Shaping a nanobody against a bacterial host attachment protein

The target is a host attachment protein from Gammaproteobacteria, and the sequence here may be just one domain of it. The site combines a stretch of helix with neighboring loops, mixing hydrophobic side chains with acidic and basic ones.

Target sequence: MRTHAGVWIDHRSAIVVILADGKSSTATIASQTEKPSRTSGGSHQREPWAHQSVVAEDHRDREYRHALTRFYEAVGKAIARADDLYLVGSGEARKELLHYLEEHDRFTGRVRESKPAQEMTEAEMVAETRRFYHLPMQEAS

The binder is a nanobody of 115 residues, with three binding loops called CDR1, CDR2 and CDR3.

Starting design: EVQLVESGGGLVQTGDSLRLSCAASGSTISGRPMAWFRQAPGKQRELVARVGFLGKITYADFAKVRFTISRDTAKQTVYLQMSSLRPEDTAVYYCAVAIPGDRYWGQGTQVTVSS

Residues are numbered sequentially along each chain, not by an antibody scheme. The structures and binding effects are all model predictions, and experiments might show something different. Each trial makes one or two swaps in the running best, initially the starting design, and is compared with it.

1. What does arginine in place of Leu54 do? This CDR2 leucine lies against the target's Leu98, His99 and Glu102, and its backbone hydrogen bonds to Glu102. Prediction: The swap is predicted to impair binding, and the starting design stays. The model cannot place the variant reliably, so its contacts are unknown. A charged side chain is probably a poor substitute for leucine beside the target's hydrophobic Leu98, even with a glutamate nearby.

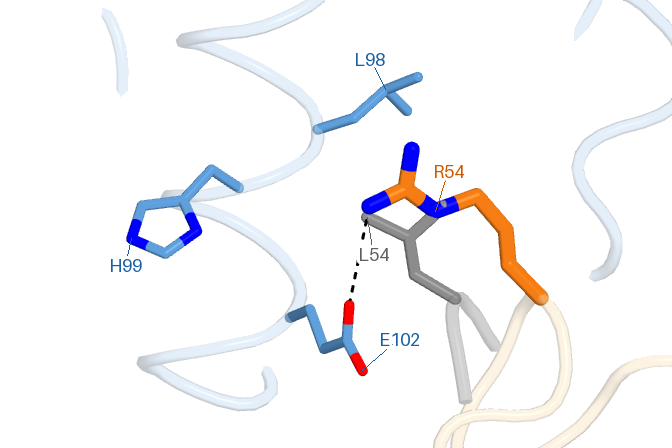
Arginine in place of Leu54 near target Leu98, His99 and Glu102, with the old side chain gray, the new one orange and the target's residues blue. These views use one predicted model apiece and draw its polar contacts as dashes; the text follows the consensus of the predictions, so the two can differ.

2. How does valine in place of Ile99 fare? The isoleucine, in CDR3, hydrogen bonds through its backbone to the target's Thr108. Prediction: This swap is predicted to be harmless but no help, and it is not kept. Valine makes the same bond. Since the contact uses the main chain, trimming one carbon from the side chain probably matters little.

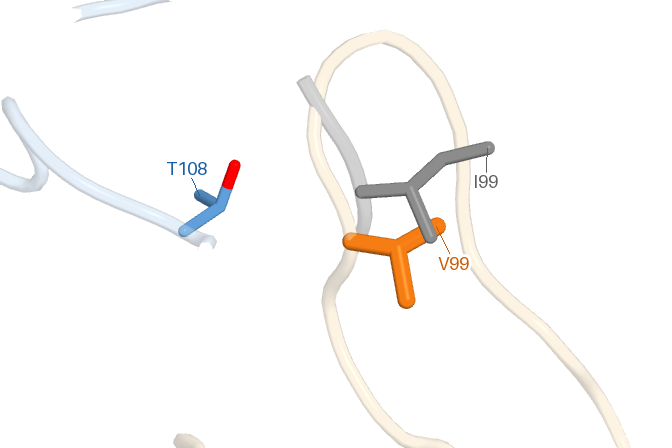
Valine in place of Ile99, shown with target Thr108.

3. What about phenylalanine in place of Gly52, together with tryptophan in place of Phe53? In CDR2, Gly52 only grazes the target's Glu102. Phe53 nestles among target Leu98, Leu101, Glu102, Phe107 and Val111, with a backbone hydrogen bond to Glu102. Prediction: The double variant is predicted to bind worse and is set aside. No dependable pose emerges. Both swaps add bulk and may crowd this patch, but the trial cannot divide the blame between them.

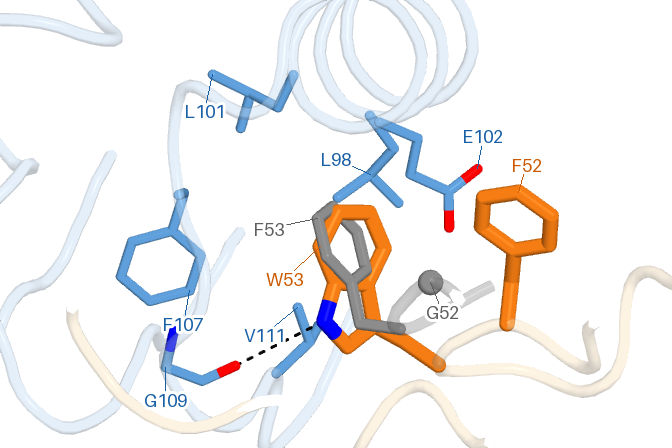
Phenylalanine in place of Gly52 and tryptophan in place of Phe53, with target Leu98, Leu101, Glu102, Phe107, Gly109 and Val111.

4. What happens with isoleucine in place of Ala98? The nanobody's small CDR3 alanine rests against the target's Thr108. Prediction: The swap is predicted to improve binding, and this design becomes the running best. Isoleucine keeps the contact, and the nanobody's Pro100 now leans on Thr108 too. The larger hydrophobic side chain may fit more snugly against the threonine and help settle the loop around it.

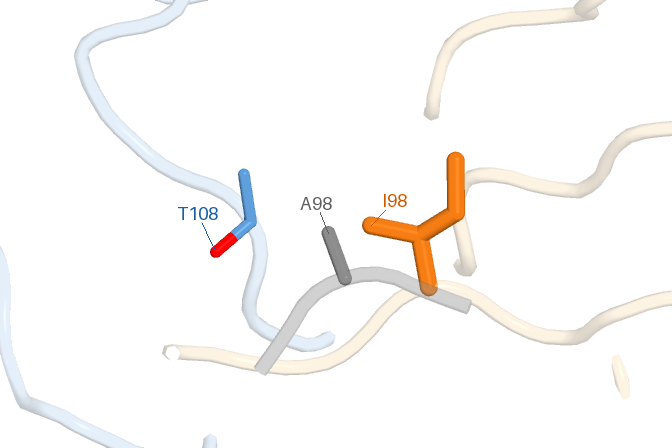
Isoleucine in place of Ala98, shown with target Thr108.

5. What does tryptophan in place of Phe53 do on its own? The phenylalanine ring sits in the hydrophobic patch formed by target Leu98, Leu101, Phe107 and Val111, next to Glu102. Prediction: Binding is predicted to diminish sharply, so Phe53 stays. The model finds no convincing arrangement for the complex. Tryptophan is also aromatic, but its double ring probably does not match a space that suits phenylalanine's shape.

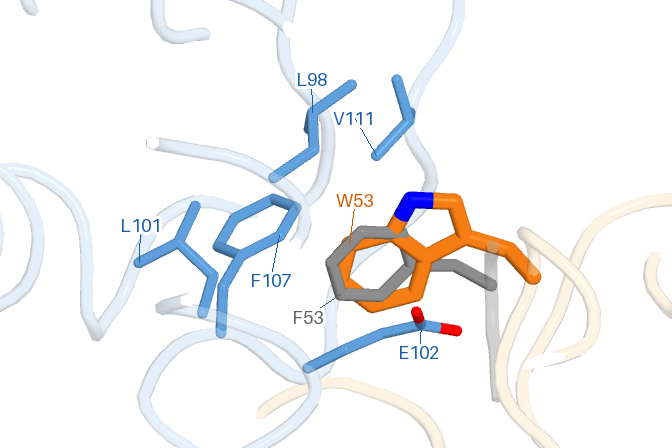
Tryptophan in place of Phe53, with target Leu98, Leu101, Glu102, Phe107 and Val111.

6. How does glutamate in place of Ser30 fare? This CDR1 serine makes a backbone hydrogen bond to the target's Arg110. Prediction: Glutamate is predicted to boost binding and joins Ile98 in the running best. The backbone bond remains and no salt bridge appears, so the contacts alone do not explain the gain. A negative charge near the positive Arg110 may offer a looser electrostatic attraction.

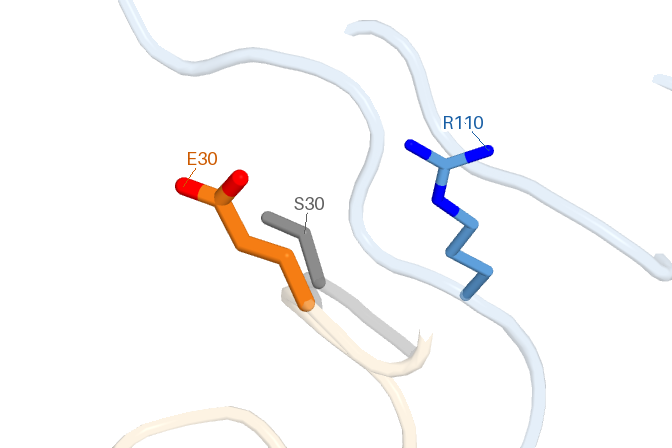
Glutamate in place of Ser30, shown with target Arg110.

7. What comes of glutamine in place of Gly31? The glycine, also in CDR1, forms a backbone-to-backbone hydrogen bond with the target's Val111. Prediction: The variant is predicted to bind far worse, and the running best is unchanged. The bond to Val111 survives, leaving no obvious cause among the contacts. Glycine takes up little room and allows backbone angles that other residues resist, and the loop may rely on either property.

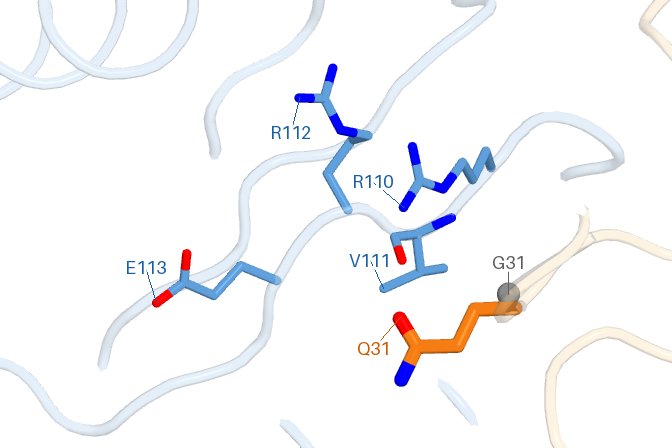
Glutamine in place of Gly31, with target Arg110, Val111, Arg112 and Glu113.

8. What is the effect of glutamine in place of Pro100? This CDR3 proline sits against the target's Arg81, Thr108 and Gly109. Prediction: The swap is predicted to be very harmful and is dropped. Glutamine trades that packing for a backbone hydrogen bond to Thr108. Elsewhere, the nanobody's Gly31 loses its bond to target Val111, and its Lys56 stops resting against target Glu103. With losses in all three loops, the rigid proline ring seems to help seat the whole nanobody.

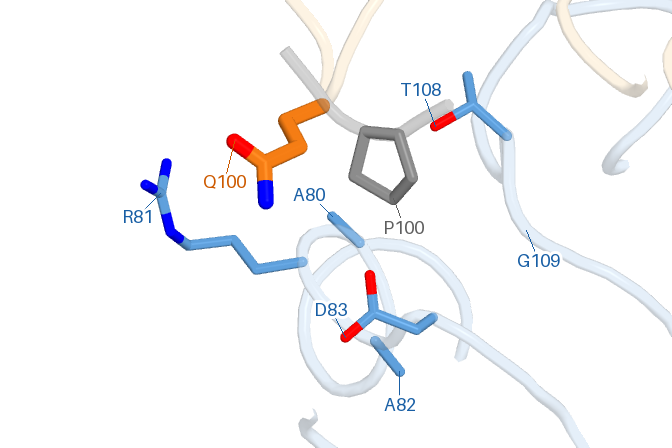
Glutamine in place of Pro100, with target Ala80, Arg81, Ala82, Asp83, Thr108 and Gly109.

9. What about lysine in place of Glu30? The nanobody's glutamate holds the backbone hydrogen bond to target Arg110. Prediction: Lysine is predicted to impair binding severely, so Glu30 remains. The new residue hardly reaches Arg110, and the bond between the nanobody's Gly31 and target Val111 disappears. The nanobody's Arg32 leaves Arg110, forming a salt bridge with target Asp83 and a hydrogen bond to the backbone of target Thr108, but these evidently do not compensate. Repulsion from Arg110 is a likely cause, fitting the predicted order here of negative over neutral over positive.

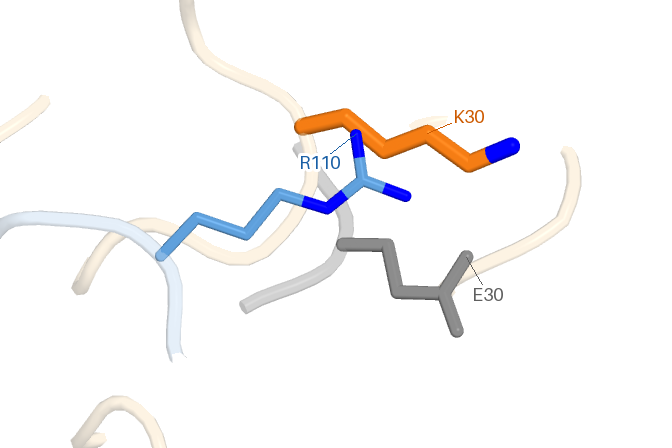
Lysine in place of Glu30 near target Arg110, with the old binder laid onto the new pose.

10. How does histidine in place of Lys56 fare? This CDR2 lysine lies along the target's Glu102 and Glu103, with a backbone hydrogen bond to the first and a salt bridge to the second. Prediction: The variant is predicted to bind worse and is not carried forward. Histidine keeps the Glu102 contacts but loses those with Glu103. Shorter and mostly uncharged at neutral pH, it probably cannot serve this acidic part of the helix as lysine does.

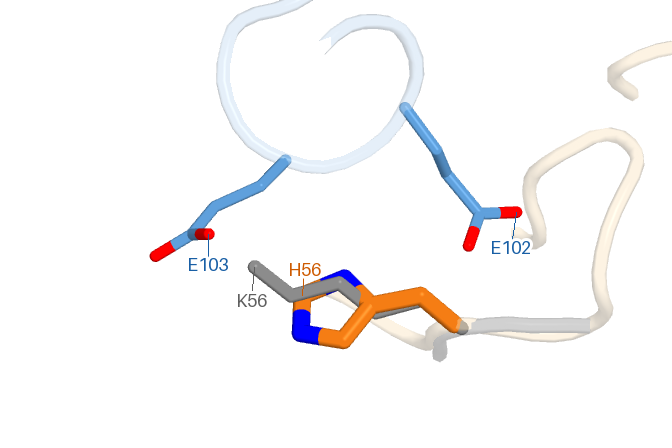
Histidine in place of Lys56, with target Glu102 and Glu103.

11. What happens with serine in place of Glu30 and isoleucine in place of Phe53? The glutamate's backbone bonds to target Arg110, while the phenylalanine occupies the hydrophobic patch beside target Glu102. Prediction: Together the swaps are predicted to diminish binding greatly, and neither is kept. The model gives no trustworthy pose. Returning to serine undoes the predicted gain of trial 6, and branched isoleucine may fit the patch less well than a flat ring, though its share of the loss is not isolated.

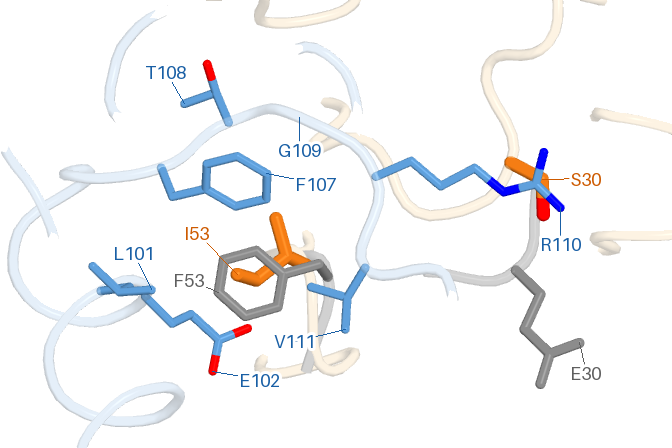
Serine in place of Glu30 and isoleucine in place of Phe53, with target Leu101, Glu102 and Phe107 through Val111.

12. What does serine in place of Gly31 do? The nanobody's glycine pairs its backbone with that of target Val111. Prediction: Serine is predicted to be very harmful, and glycine stays. The hydrogen bond is gone, leaving only faint contact with target Gly109, Arg110 and Val111. Since a small side chain and a longer one both fare badly, this position probably needs glycine's compactness or backbone freedom.

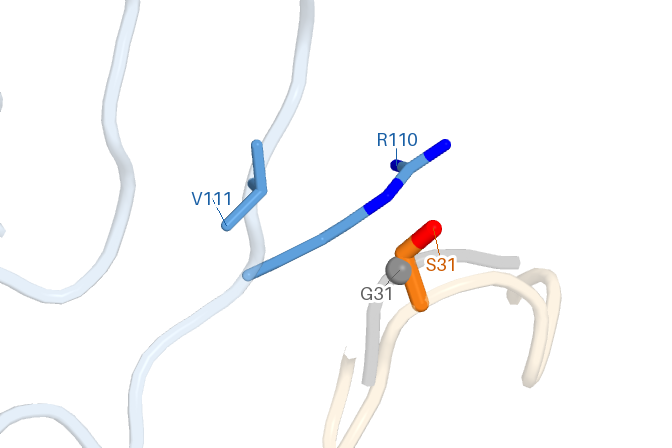
Serine in place of Gly31, with target Arg110 and Val111.

13. What comes of methionine in place of Phe53? The nanobody's ring contacts target Leu98, Leu101, Glu102, Phe107 and Val111. Prediction: This variant is predicted to bind much worse and is discarded. Its position on the target is too uncertain to read contacts from. Methionine is hydrophobic and flexible, tryptophan is large and aromatic, and neither stands in for phenylalanine, which suggests that the patch selects for a particular shape.

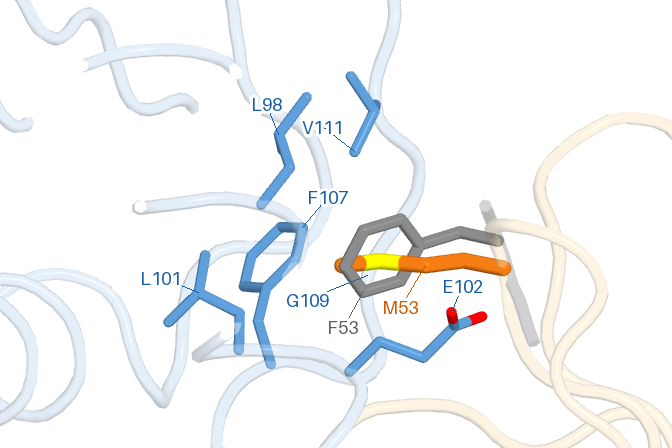
Methionine in place of Phe53, with target Leu98, Leu101, Glu102, Phe107, Gly109 and Val111.

14. How about serine in place of Pro33, along with asparagine in place of Ile99? The CDR1 proline rests on the target's Thr108, which the CDR3 isoleucine only brushes in the running best. Prediction: The pair is predicted to improve binding greatly, and both swaps enter the running best. Ser33 has no consistent contact with the target, and Asn99 just skims target Asp83, Thr108 and Gly109, so the contacts do not account for the gain. Serine may relax CDR1, or asparagine may suit the polar surroundings, but neither swap is tested alone.

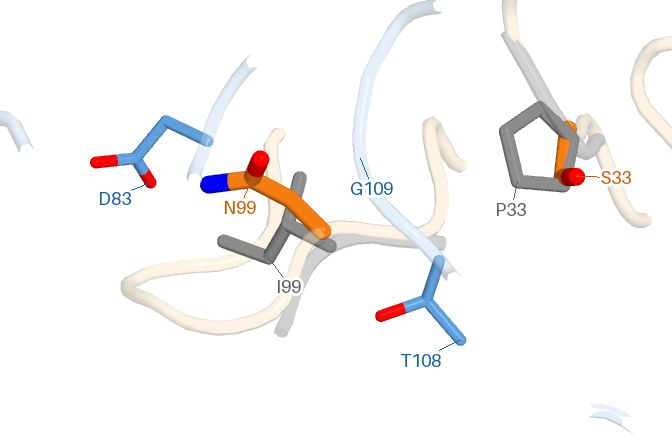
Serine in place of Pro33 and asparagine in place of Ile99, with target Asp83, Thr108 and Gly109.

15. What is the effect of glutamine in place of Asn99? The nanobody's asparagine makes light contact with target Asp83, Thr108 and Gly109. Prediction: The swap is predicted to leave binding about the same, so Asn99 stays. Glutamine only grazes Thr108. As with valine in trial 2, a modest change in side chain length seems to matter little here.

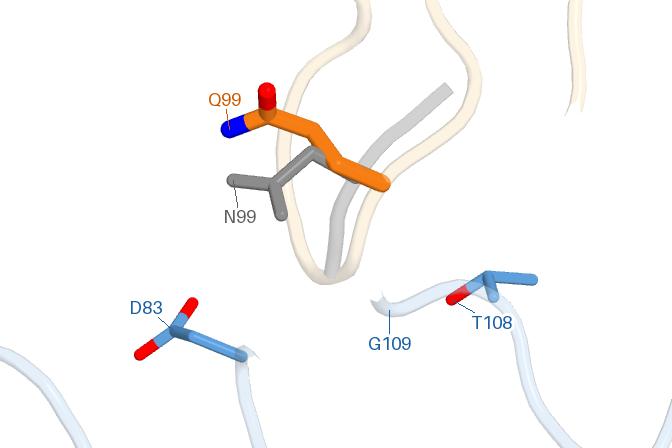
Glutamine in place of Asn99, with target Asp83, Thr108 and Gly109.

The best design overall comes from trial 14. It has glutamate in place of Ser30, serine in place of Pro33, isoleucine in place of Ala98 and asparagine in place of Ile99. It is predicted to bind far better than the starting design, and the model is confident about its interface.

Final design: EVQLVESGGGLVQTGDSLRLSCAASGSTIEGRSMAWFRQAPGKQRELVARVGFLGKITYADFAKVRFTISRDTAKQTVYLQMSSLRPEDTAVYYCAVINPGDRYWGQGTQVTVSS

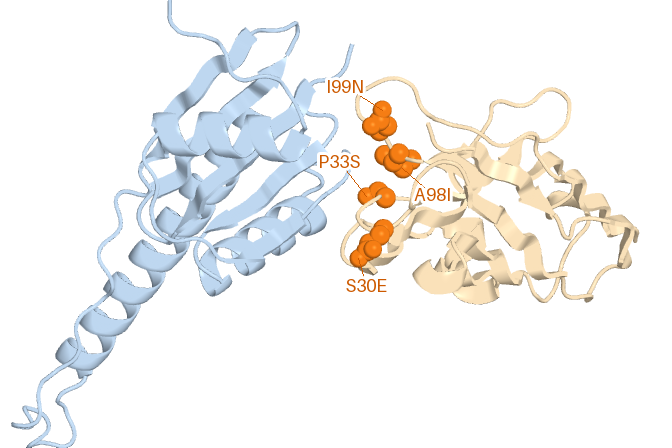
The whole final complex, with the target pale blue, the binder pale orange and the side chains that differ from the start as orange spheres.

So what does this target want from a binder? In CDR2, the predictions favor phenylalanine at position 53 for the patch of target Leu98, Leu101, Phe107 and Val111, with hydrophobic Leu54 beside it. The nanobody's backbone from 53 to 56 hydrogen bonds to target Glu102, while its positive Lys56 and Arg50 pair with target Glu103 and Asp105, although Arg50 is never varied.

In CDR1, they favor a negative side chain at 30, near target Arg110, and glycine at 31, against target Val111. In CDR3, they favor isoleucine over alanine at 98 and proline at 100, both against target Thr108. Serine at 33 and asparagine at 99 are favored as a pair, with glutamine about as good at 99.

The predictions argue against replacing the nanobody's Phe53, even with another hydrophobic residue, adding a side chain at 31 or giving up Pro100. They also disfavor a positive charge at 30 or 54, and losing the one at 56.